Scientist: The target is an ATPase from Stutzerimonas stutzeri.

Target sequence: MKIERFEDLIDWTRDTHRELSRCLRRSALRHEEQRAQWLLAYLADHEKALTSTIERVERHADPKALHTWVYDYVARNPVIRSQPCAMPYATMSVEEISRELFTIHNQVMDLYRSLARRAEIDGARELASDLLALESHETMRLAVQFNRVNEV

Starting binder sequence: NNETPEERARRNARESVKLIVAISIVESGGLSEPQRDFVAATIERVKGSDDPEVKALLQELLDAVEAAQ

Computed backbone of the complex, before any changes:
């Protein structure tokens, strides 16, 4: 996928969460440890809900913000080339799953943080800030769940 | 009000995005104090809007806040 405009980045973000949801669901069905099964299923549902929210955000966003050129910020970031389902979640521990989900979400947050700092058009800066807030909220919520699962 | 149609559309789009984000935060549950402040500020920002789409989203957010209590 080639990412040139902000709408392409939002599409990539949506697709990343969607694909992650699907592979987490599949991995939950295959995992042998009950705690990991629960965590993977919870994460799959959470990523699916985030996918839907991002779709709504894009549908309502200012066209000028969506058409903002972002290539220079995205071409250098390795996360856009990553494969969201490359990890063997079905055999990973709860701790390994948690760490990987944090890594993915932090990388997405870094993209939107960079855009929020550097976007020249006010609408694009605001949209990036709102998407950062959404991802940050989800990351904090996941941190709470990971603490619960790790507290046996 | 001297707002052009393009300026109004842009303002309405921005308000809609903020409402959608606020709805998602409330529906996720477990709000921190900064998140509650964000939701309250968003409601205050748009409560006087004439735009039917913004009004519908505001009502959706208010319903979500009530359900979370």

Colleague: All structures, gains, losses and neutral effects here are computed, not measured.

Scientist: Predict the consequence of the binder edit p.Arg10Glu for target engagement.

Colleague: Probably stronger engagement. In the binder's first helix, Arg10 rests against target Asp62 but brings a positive charge close to target Lys64. Glu10 touches both and forms a salt bridge with Lys64. Relief of that repulsion may explain the gain, although glutamate shares Asp62's charge. Elsewhere, binder Val17 reaches target Leu127, and binder Ser24 and Gly29 gain hydrogen bonds to target Thr53 and His137, respectively. This candidate becomes the parent for further edits.

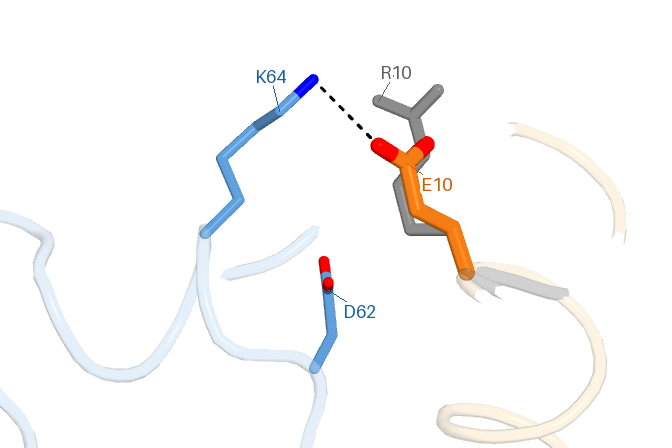
The p.Arg10Glu edit, with the old side chain gray, the new one orange, and target Asp62 and Lys64 blue. The close-ups each come from a single predicted structure, whose polar contacts are dashed; the text goes by what most predictions agree on, which may be fewer bonds.

Scientist: Does p.Ser24Phe sacrifice binding strength?

Colleague: Yes, predicted strength falls sharply. Ser24, in the first helix, fits against target Thr53 and hydrogen-bonds to it. With phenylalanine, the binder cannot be placed reliably on the target. The ring cannot make that bond and is probably too bulky for the space. The parent keeps serine.

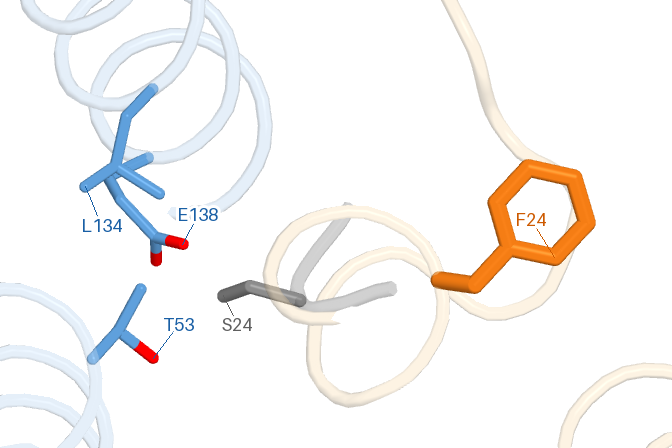
The p.Ser24Phe edit overlaid on the parent's pose, with target Thr53, Leu134 and Glu138.

Scientist: How does binding shift, if at all, with p.Arg45Met?

Colleague: It isn't predicted to shift. Arg45, in the second helix, forms a salt bridge with target Glu126, while methionine finds no lasting contact. The bridge may be dispensable because binder Arg14 and Lys18 also pair with Glu126. The parent stays.

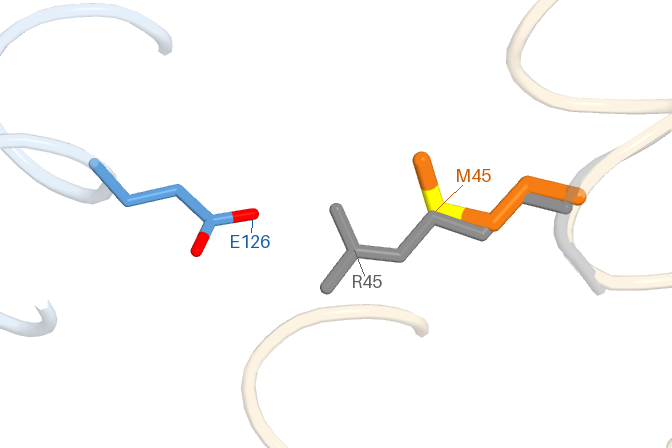
The p.Arg45Met edit, with target Glu126.

Scientist: Would you expect p.Glu60Asp to help this binder engage the target?

Colleague: No, modelled engagement seems unaffected. Binder Glu60, in the third helix, makes a salt bridge to target Arg56. Aspartate has the same charge but a shorter reach, and holds no steady contact. Binder Ile20 also loses touch with target Val57, and binder Gln35 loses its hydrogen bond to target His137, without evident cost. The edit is not kept.

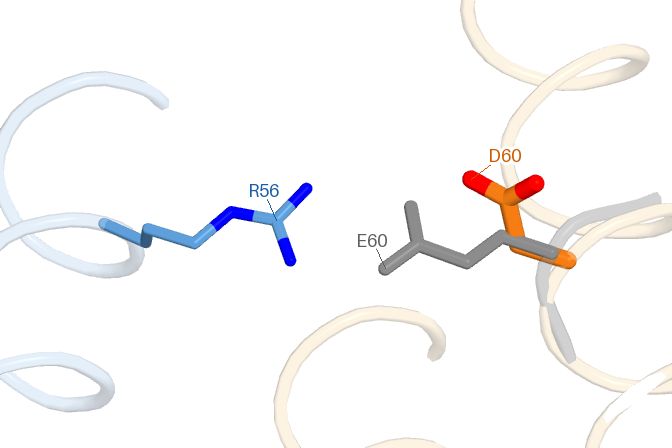
The p.Glu60Asp edit, with target Arg56.

Scientist: Tell me if p.Val17Asn compromises binding.

Colleague: No, predicted binding is intact. Val17, in the first helix, nestles among target Val57, His60, Ala61, Leu127 and Asp130. Asparagine lets go of His60 and Asp130, keeps the others, and hydrogen-bonds to the backbone of Val57. That bond may offset the cost of putting a polar group in partly nonpolar surroundings. The parent retains valine.

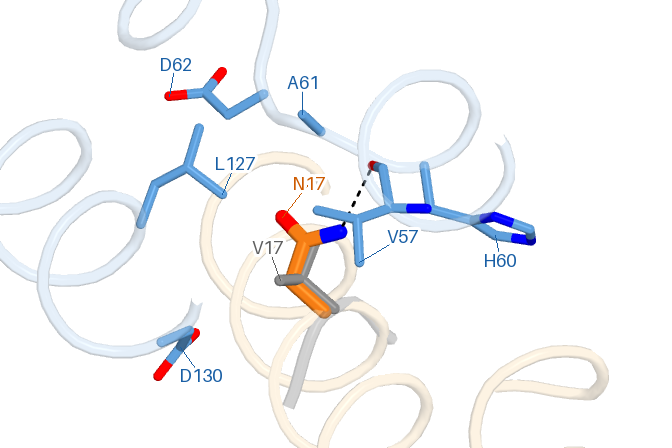
The p.Val17Asn edit, with target Val57, His60, Ala61, Leu127 and Asp130.

Scientist: Evaluate the effect of p.Lys18Glu on affinity for the target.

Colleague: Predicted affinity decreases. From the first helix, Lys18 forms salt bridges with target Glu126 and Asp130. Glutamate loses both and sets a negative charge near Asp130, and the bridge from binder Arg45 to Glu126 goes too. This acidic patch appears to prefer a positive partner, so lysine stays.

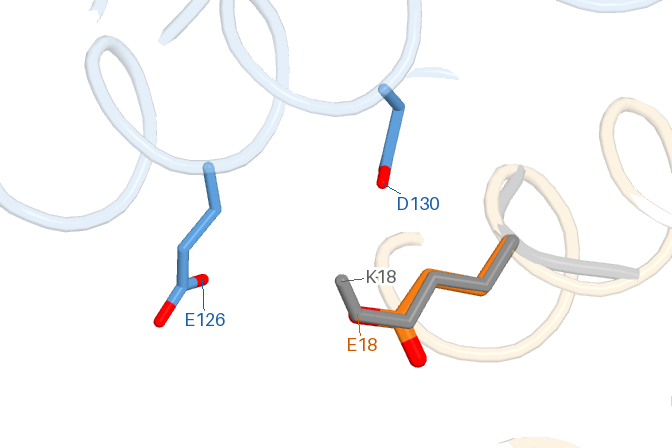
The p.Lys18Glu edit, with target Glu126 and Asp130.

Scientist: What do you predict p.Ile20Glu does to engagement?

Colleague: Probably much weaker engagement. Ile20, in the first helix, lies against target Arg56, Val57 and His60. The glutamate candidate has no dependable bound arrangement. Although Arg56 offers an opposite charge, losing nonpolar packing and partly burying a carboxylate likely cost too much. The edit is dropped.

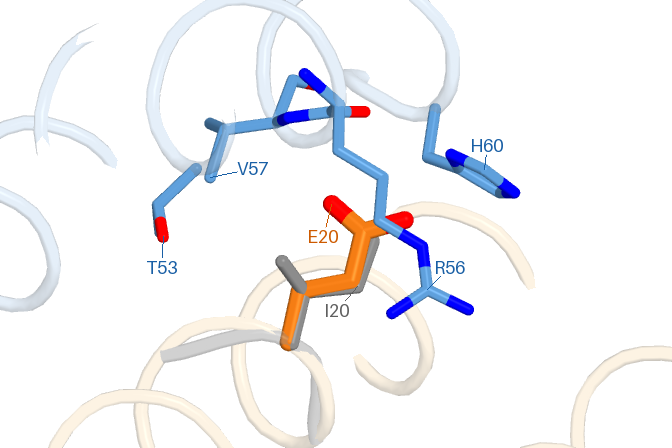
The p.Ile20Glu edit overlaid on the parent's pose, with target Thr53, Arg56, Val57 and His60.

Scientist: Does p.Ile20Val give up binding strength?

Colleague: No, computed strength is preserved. Valine is a carbon smaller than isoleucine but still meets target Arg56, Val57 and His60, and binder Glu53 gains packing against His60. Either branched, nonpolar side chain seems to suit this spot. With no clear gain, the parent keeps isoleucine.

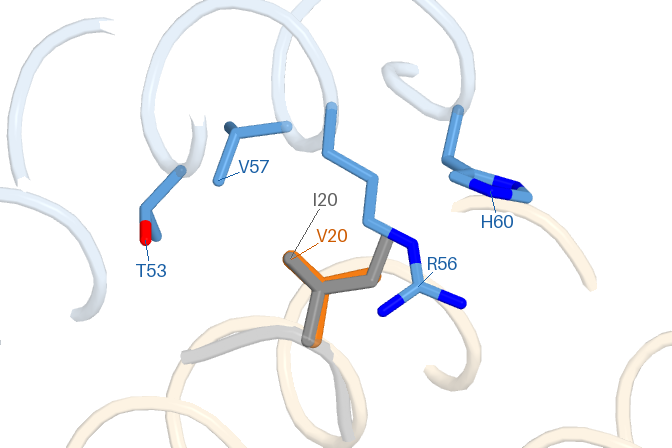
The p.Ile20Val edit, with target Thr53, Arg56, Val57 and His60.

Scientist: Can you tell me how binding shifts, if at all, with p.Gln35Ser?

Colleague: It shifts upward in the prediction. Gln35, in the second helix, touches and hydrogen-bonds to target His137, and serine does the same. The differences lie elsewhere: binder Ser28 gains a hydrogen bond to target Glu138, and binder Phe38 settles against target Asp130. Perhaps the shorter side chain lets the helices sit closer while keeping its bond. This candidate becomes the parent, carrying p.Arg10Glu/p.Gln35Ser.

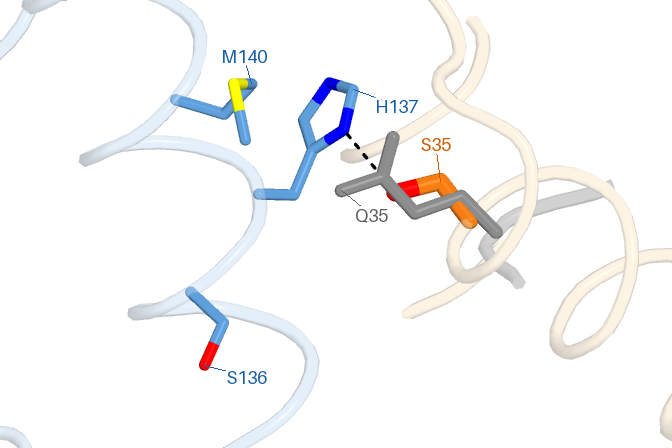
The p.Gln35Ser edit, with target Ser136, His137 and Met140.

Scientist: Would you expect p.Glu60Gln to help engagement?

Colleague: No, predicted engagement looks unaffected. The neutral amide trades the salt bridge with target Arg56 for a glancing contact. Binder Ile20 loses target Val57, and binder Gly29 loses a backbone hydrogen bond to target Arg141. As with aspartate, the bridge appears expendable. The parent is unchanged.

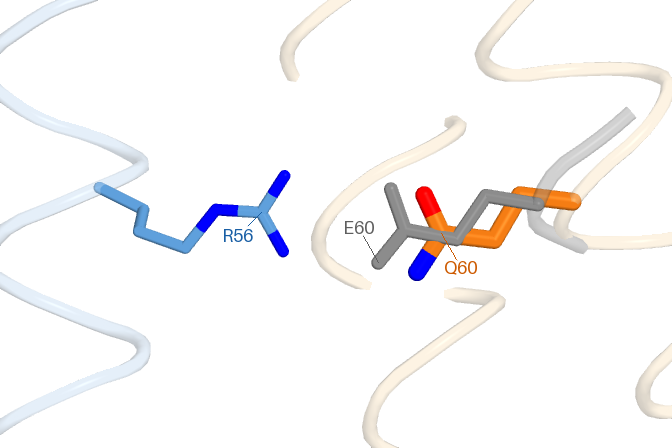
The p.Glu60Gln edit, with target Arg56.

Scientist: Tell me whether p.Glu6Leu compromises binding.

Colleague: No, binding is expected to hold. Glu6, near the start of the first helix, only grazes target Lys64, and leucine has no persistent target contact. The salt bridge from binder Glu10 to Lys64 also disappears, suggesting that it contributes little by itself. The edit is not carried forward.

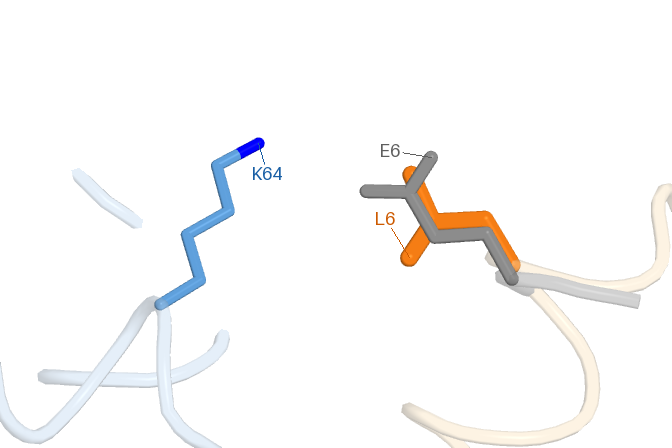
The p.Glu6Leu edit, with target Lys64.

Scientist: Evaluate what p.Glu53Trp does to affinity.

Colleague: There is no discernible effect on computed affinity. Binder Glu53, in the third helix, hydrogen-bonds to target His60, whereas tryptophan leans against it. Meanwhile binder Ser16 and Val17 lose contact with His60, and binder Gly29 loses its backbone bond to target Arg141. The large ring seems merely to exchange some contacts for others. The parent stays.

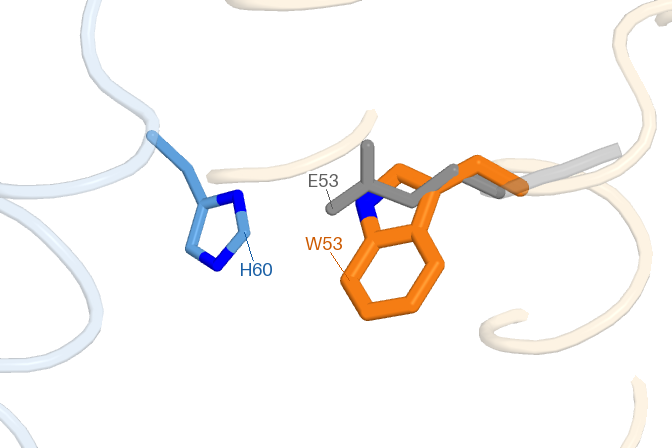
The p.Glu53Trp edit, with target His60.

Scientist: Predict how p.Leu31His affects target engagement.

Colleague: Probably far weaker engagement. Leu31, in the loop between the binder's first and second helices, only brushes target His137, yet histidine leaves the binder without a trustworthy placement. The contacts don't explain so large a loss. Leucine might support the loop's shape or the binder's own core, and the parent keeps it.

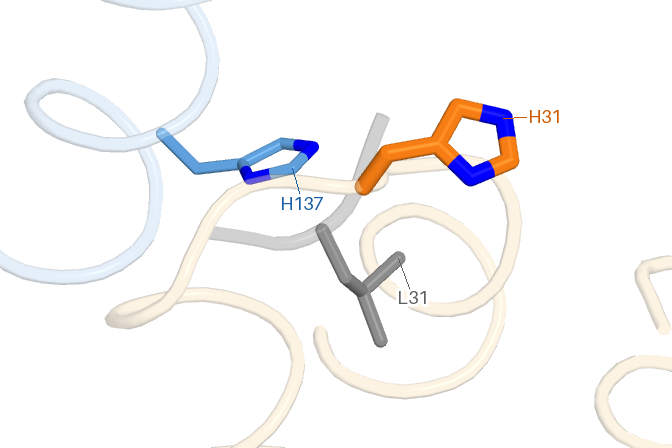
The p.Leu31His edit overlaid on the parent's pose, with target His137.

Scientist: Is binding strength sacrificed with p.Ser28Arg?

Colleague: No, predicted strength is preserved. Ser28, at the end of the first helix, hydrogen-bonds to target Glu138 and has a backbone bond to target Arg141. Arginine keeps the backbone bond, forms a salt bridge with Glu138, and lies along both residues and target Ala49. Its positive charge also approaches Arg141, which may cancel the benefit. Serine remains.

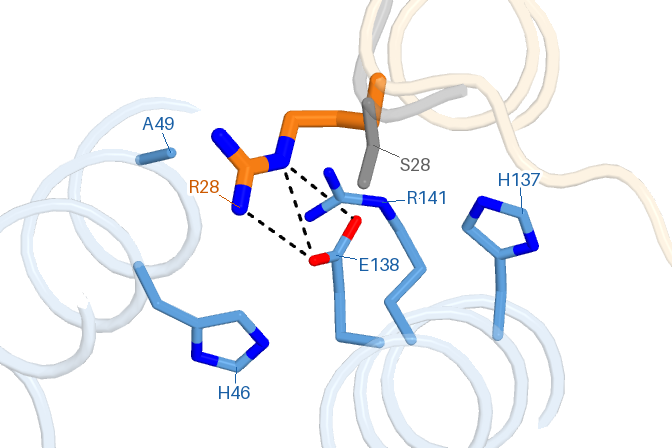
The p.Ser28Arg edit, with target Ala49, Glu138 and Arg141.

Scientist: Which way does binding shift, if either, with p.Ile25Met?

Colleague: Modelled binding stays about level. Ile25, in the first helix, contacts target His137 and makes a backbone hydrogen bond to it. Methionine keeps both interactions and reaches target Ala133. However, binder Val21 loses target Asp130, and binder Ser28 and Gly29 lose their respective bonds to target Glu138 and Arg141. These changes may balance out. The parent stands.

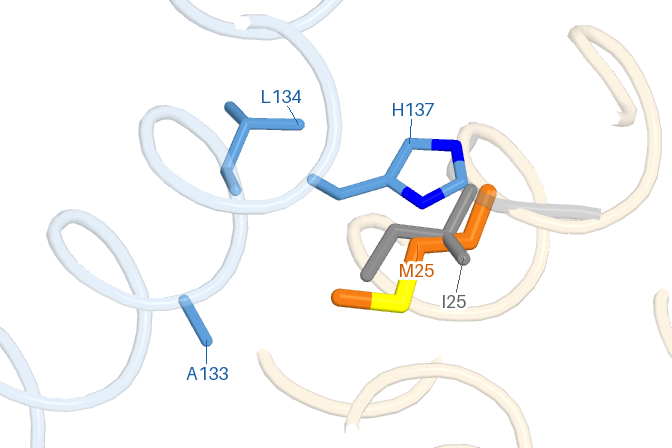
The p.Ile25Met edit, with target Ala133, Leu134 and His137.

Scientist: Would you expect p.Glu10Ala to help the binder engage?

Colleague: No, engagement is predicted to stay much the same. Alanine gives up the salt bridge with target Lys64, but also removes a negative charge beside target Asp62, which it only skims. This suggests that the earlier gain here owes more to removing arginine than to adding a bridge. Glu10 stays in the parent.

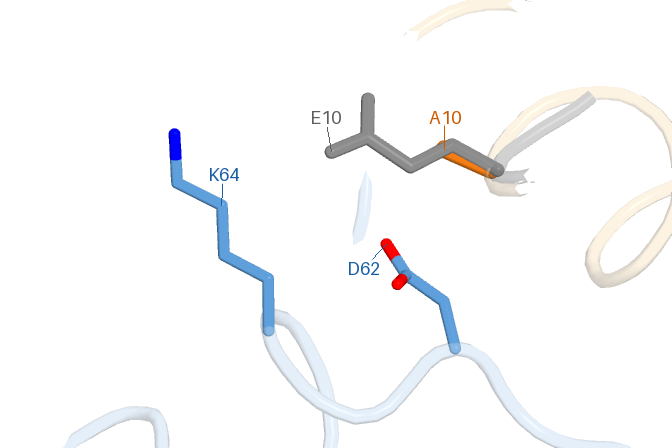
The p.Glu10Ala edit, with target Asp62 and Lys64.

Scientist: Tell me if p.Glu10Arg compromises binding.

Colleague: Yes, predicted binding is severely compromised. Restoring arginine removes the glutamate that pairs with target Lys64, and no convincing bound structure emerges. Renewed repulsion from Lys64 is a plausible cause. Still, the starting binder does dock with Arg10, alongside Gln35 rather than Ser35, so the contacts don't explain the size of the loss. The edit is dropped.

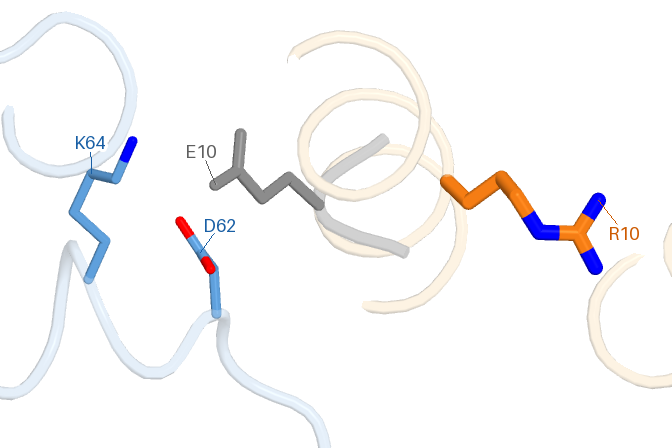
The p.Glu10Arg edit overlaid on the parent's pose, with target Asp62 and Lys64.

Scientist: Evaluate the effect of p.Ile25Leu on affinity.

Colleague: Predicted affinity shows no discernible change. Leucine retains isoleucine's packing and backbone bond with target His137, and adds contact with target Leu134. As with methionine, a nonpolar side chain of similar size seems to serve equally well. The parent keeps isoleucine.

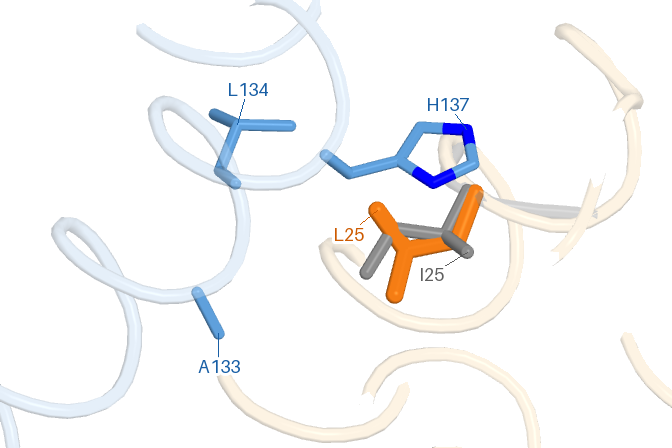
The p.Ile25Leu edit, with target Ala133, Leu134 and His137.

Scientist: Which candidate is best overall?

Colleague: The one carrying p.Arg10Glu/p.Gln35Ser. Its predicted binding is far better than the starting binder's, and its interface is modelled with confidence.

Final binder sequence: NNETPEERAERNARESVKLIVAISIVESGGLSEPSRDFVAATIERVKGSDDPEVKALLQELLDAVEAAQ

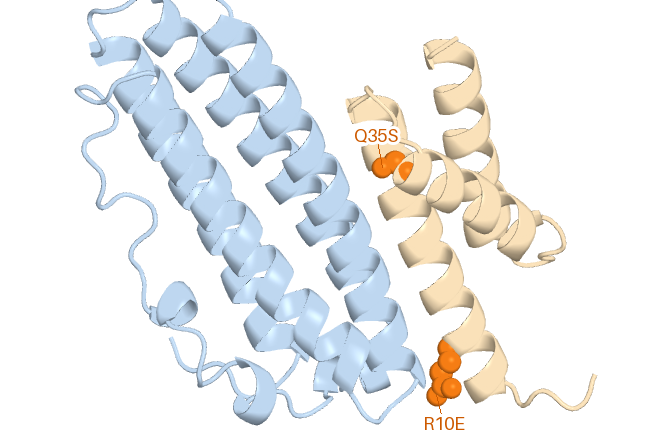
The whole final complex, with the target pale blue, the binder pale orange, and the side chains changed by p.Arg10Glu/p.Gln35Ser as orange spheres.

Scientist: What does this target want from a binder?

Colleague: The predictions favor an interface carried mainly by the binder's first helix. Binder position 20 suits a nonpolar side chain, isoleucine or valine, against target Arg56, Val57 and His60. Position 18 favors a positive charge facing target Glu126 and Asp130, and position 24 a small residue such as serine beside target Thr53. Position 10, near target Lys64, does well with glutamate or alanine. Position 17 accepts valine or asparagine, and position 25 isoleucine, leucine or methionine. In the second helix, serine is favored over glutamine at position 35, opposite target His137.

The salt bridges from binder positions 45 and 60 each appear optional, and larger side chains at 28 and 53 bring no predicted gain. In the binder, the predictions argue against arginine at 10, glutamate at 18 or 20, a bulky ring at 24, and histidine in place of the loop's Leu31, even though that leucine hardly meets the target.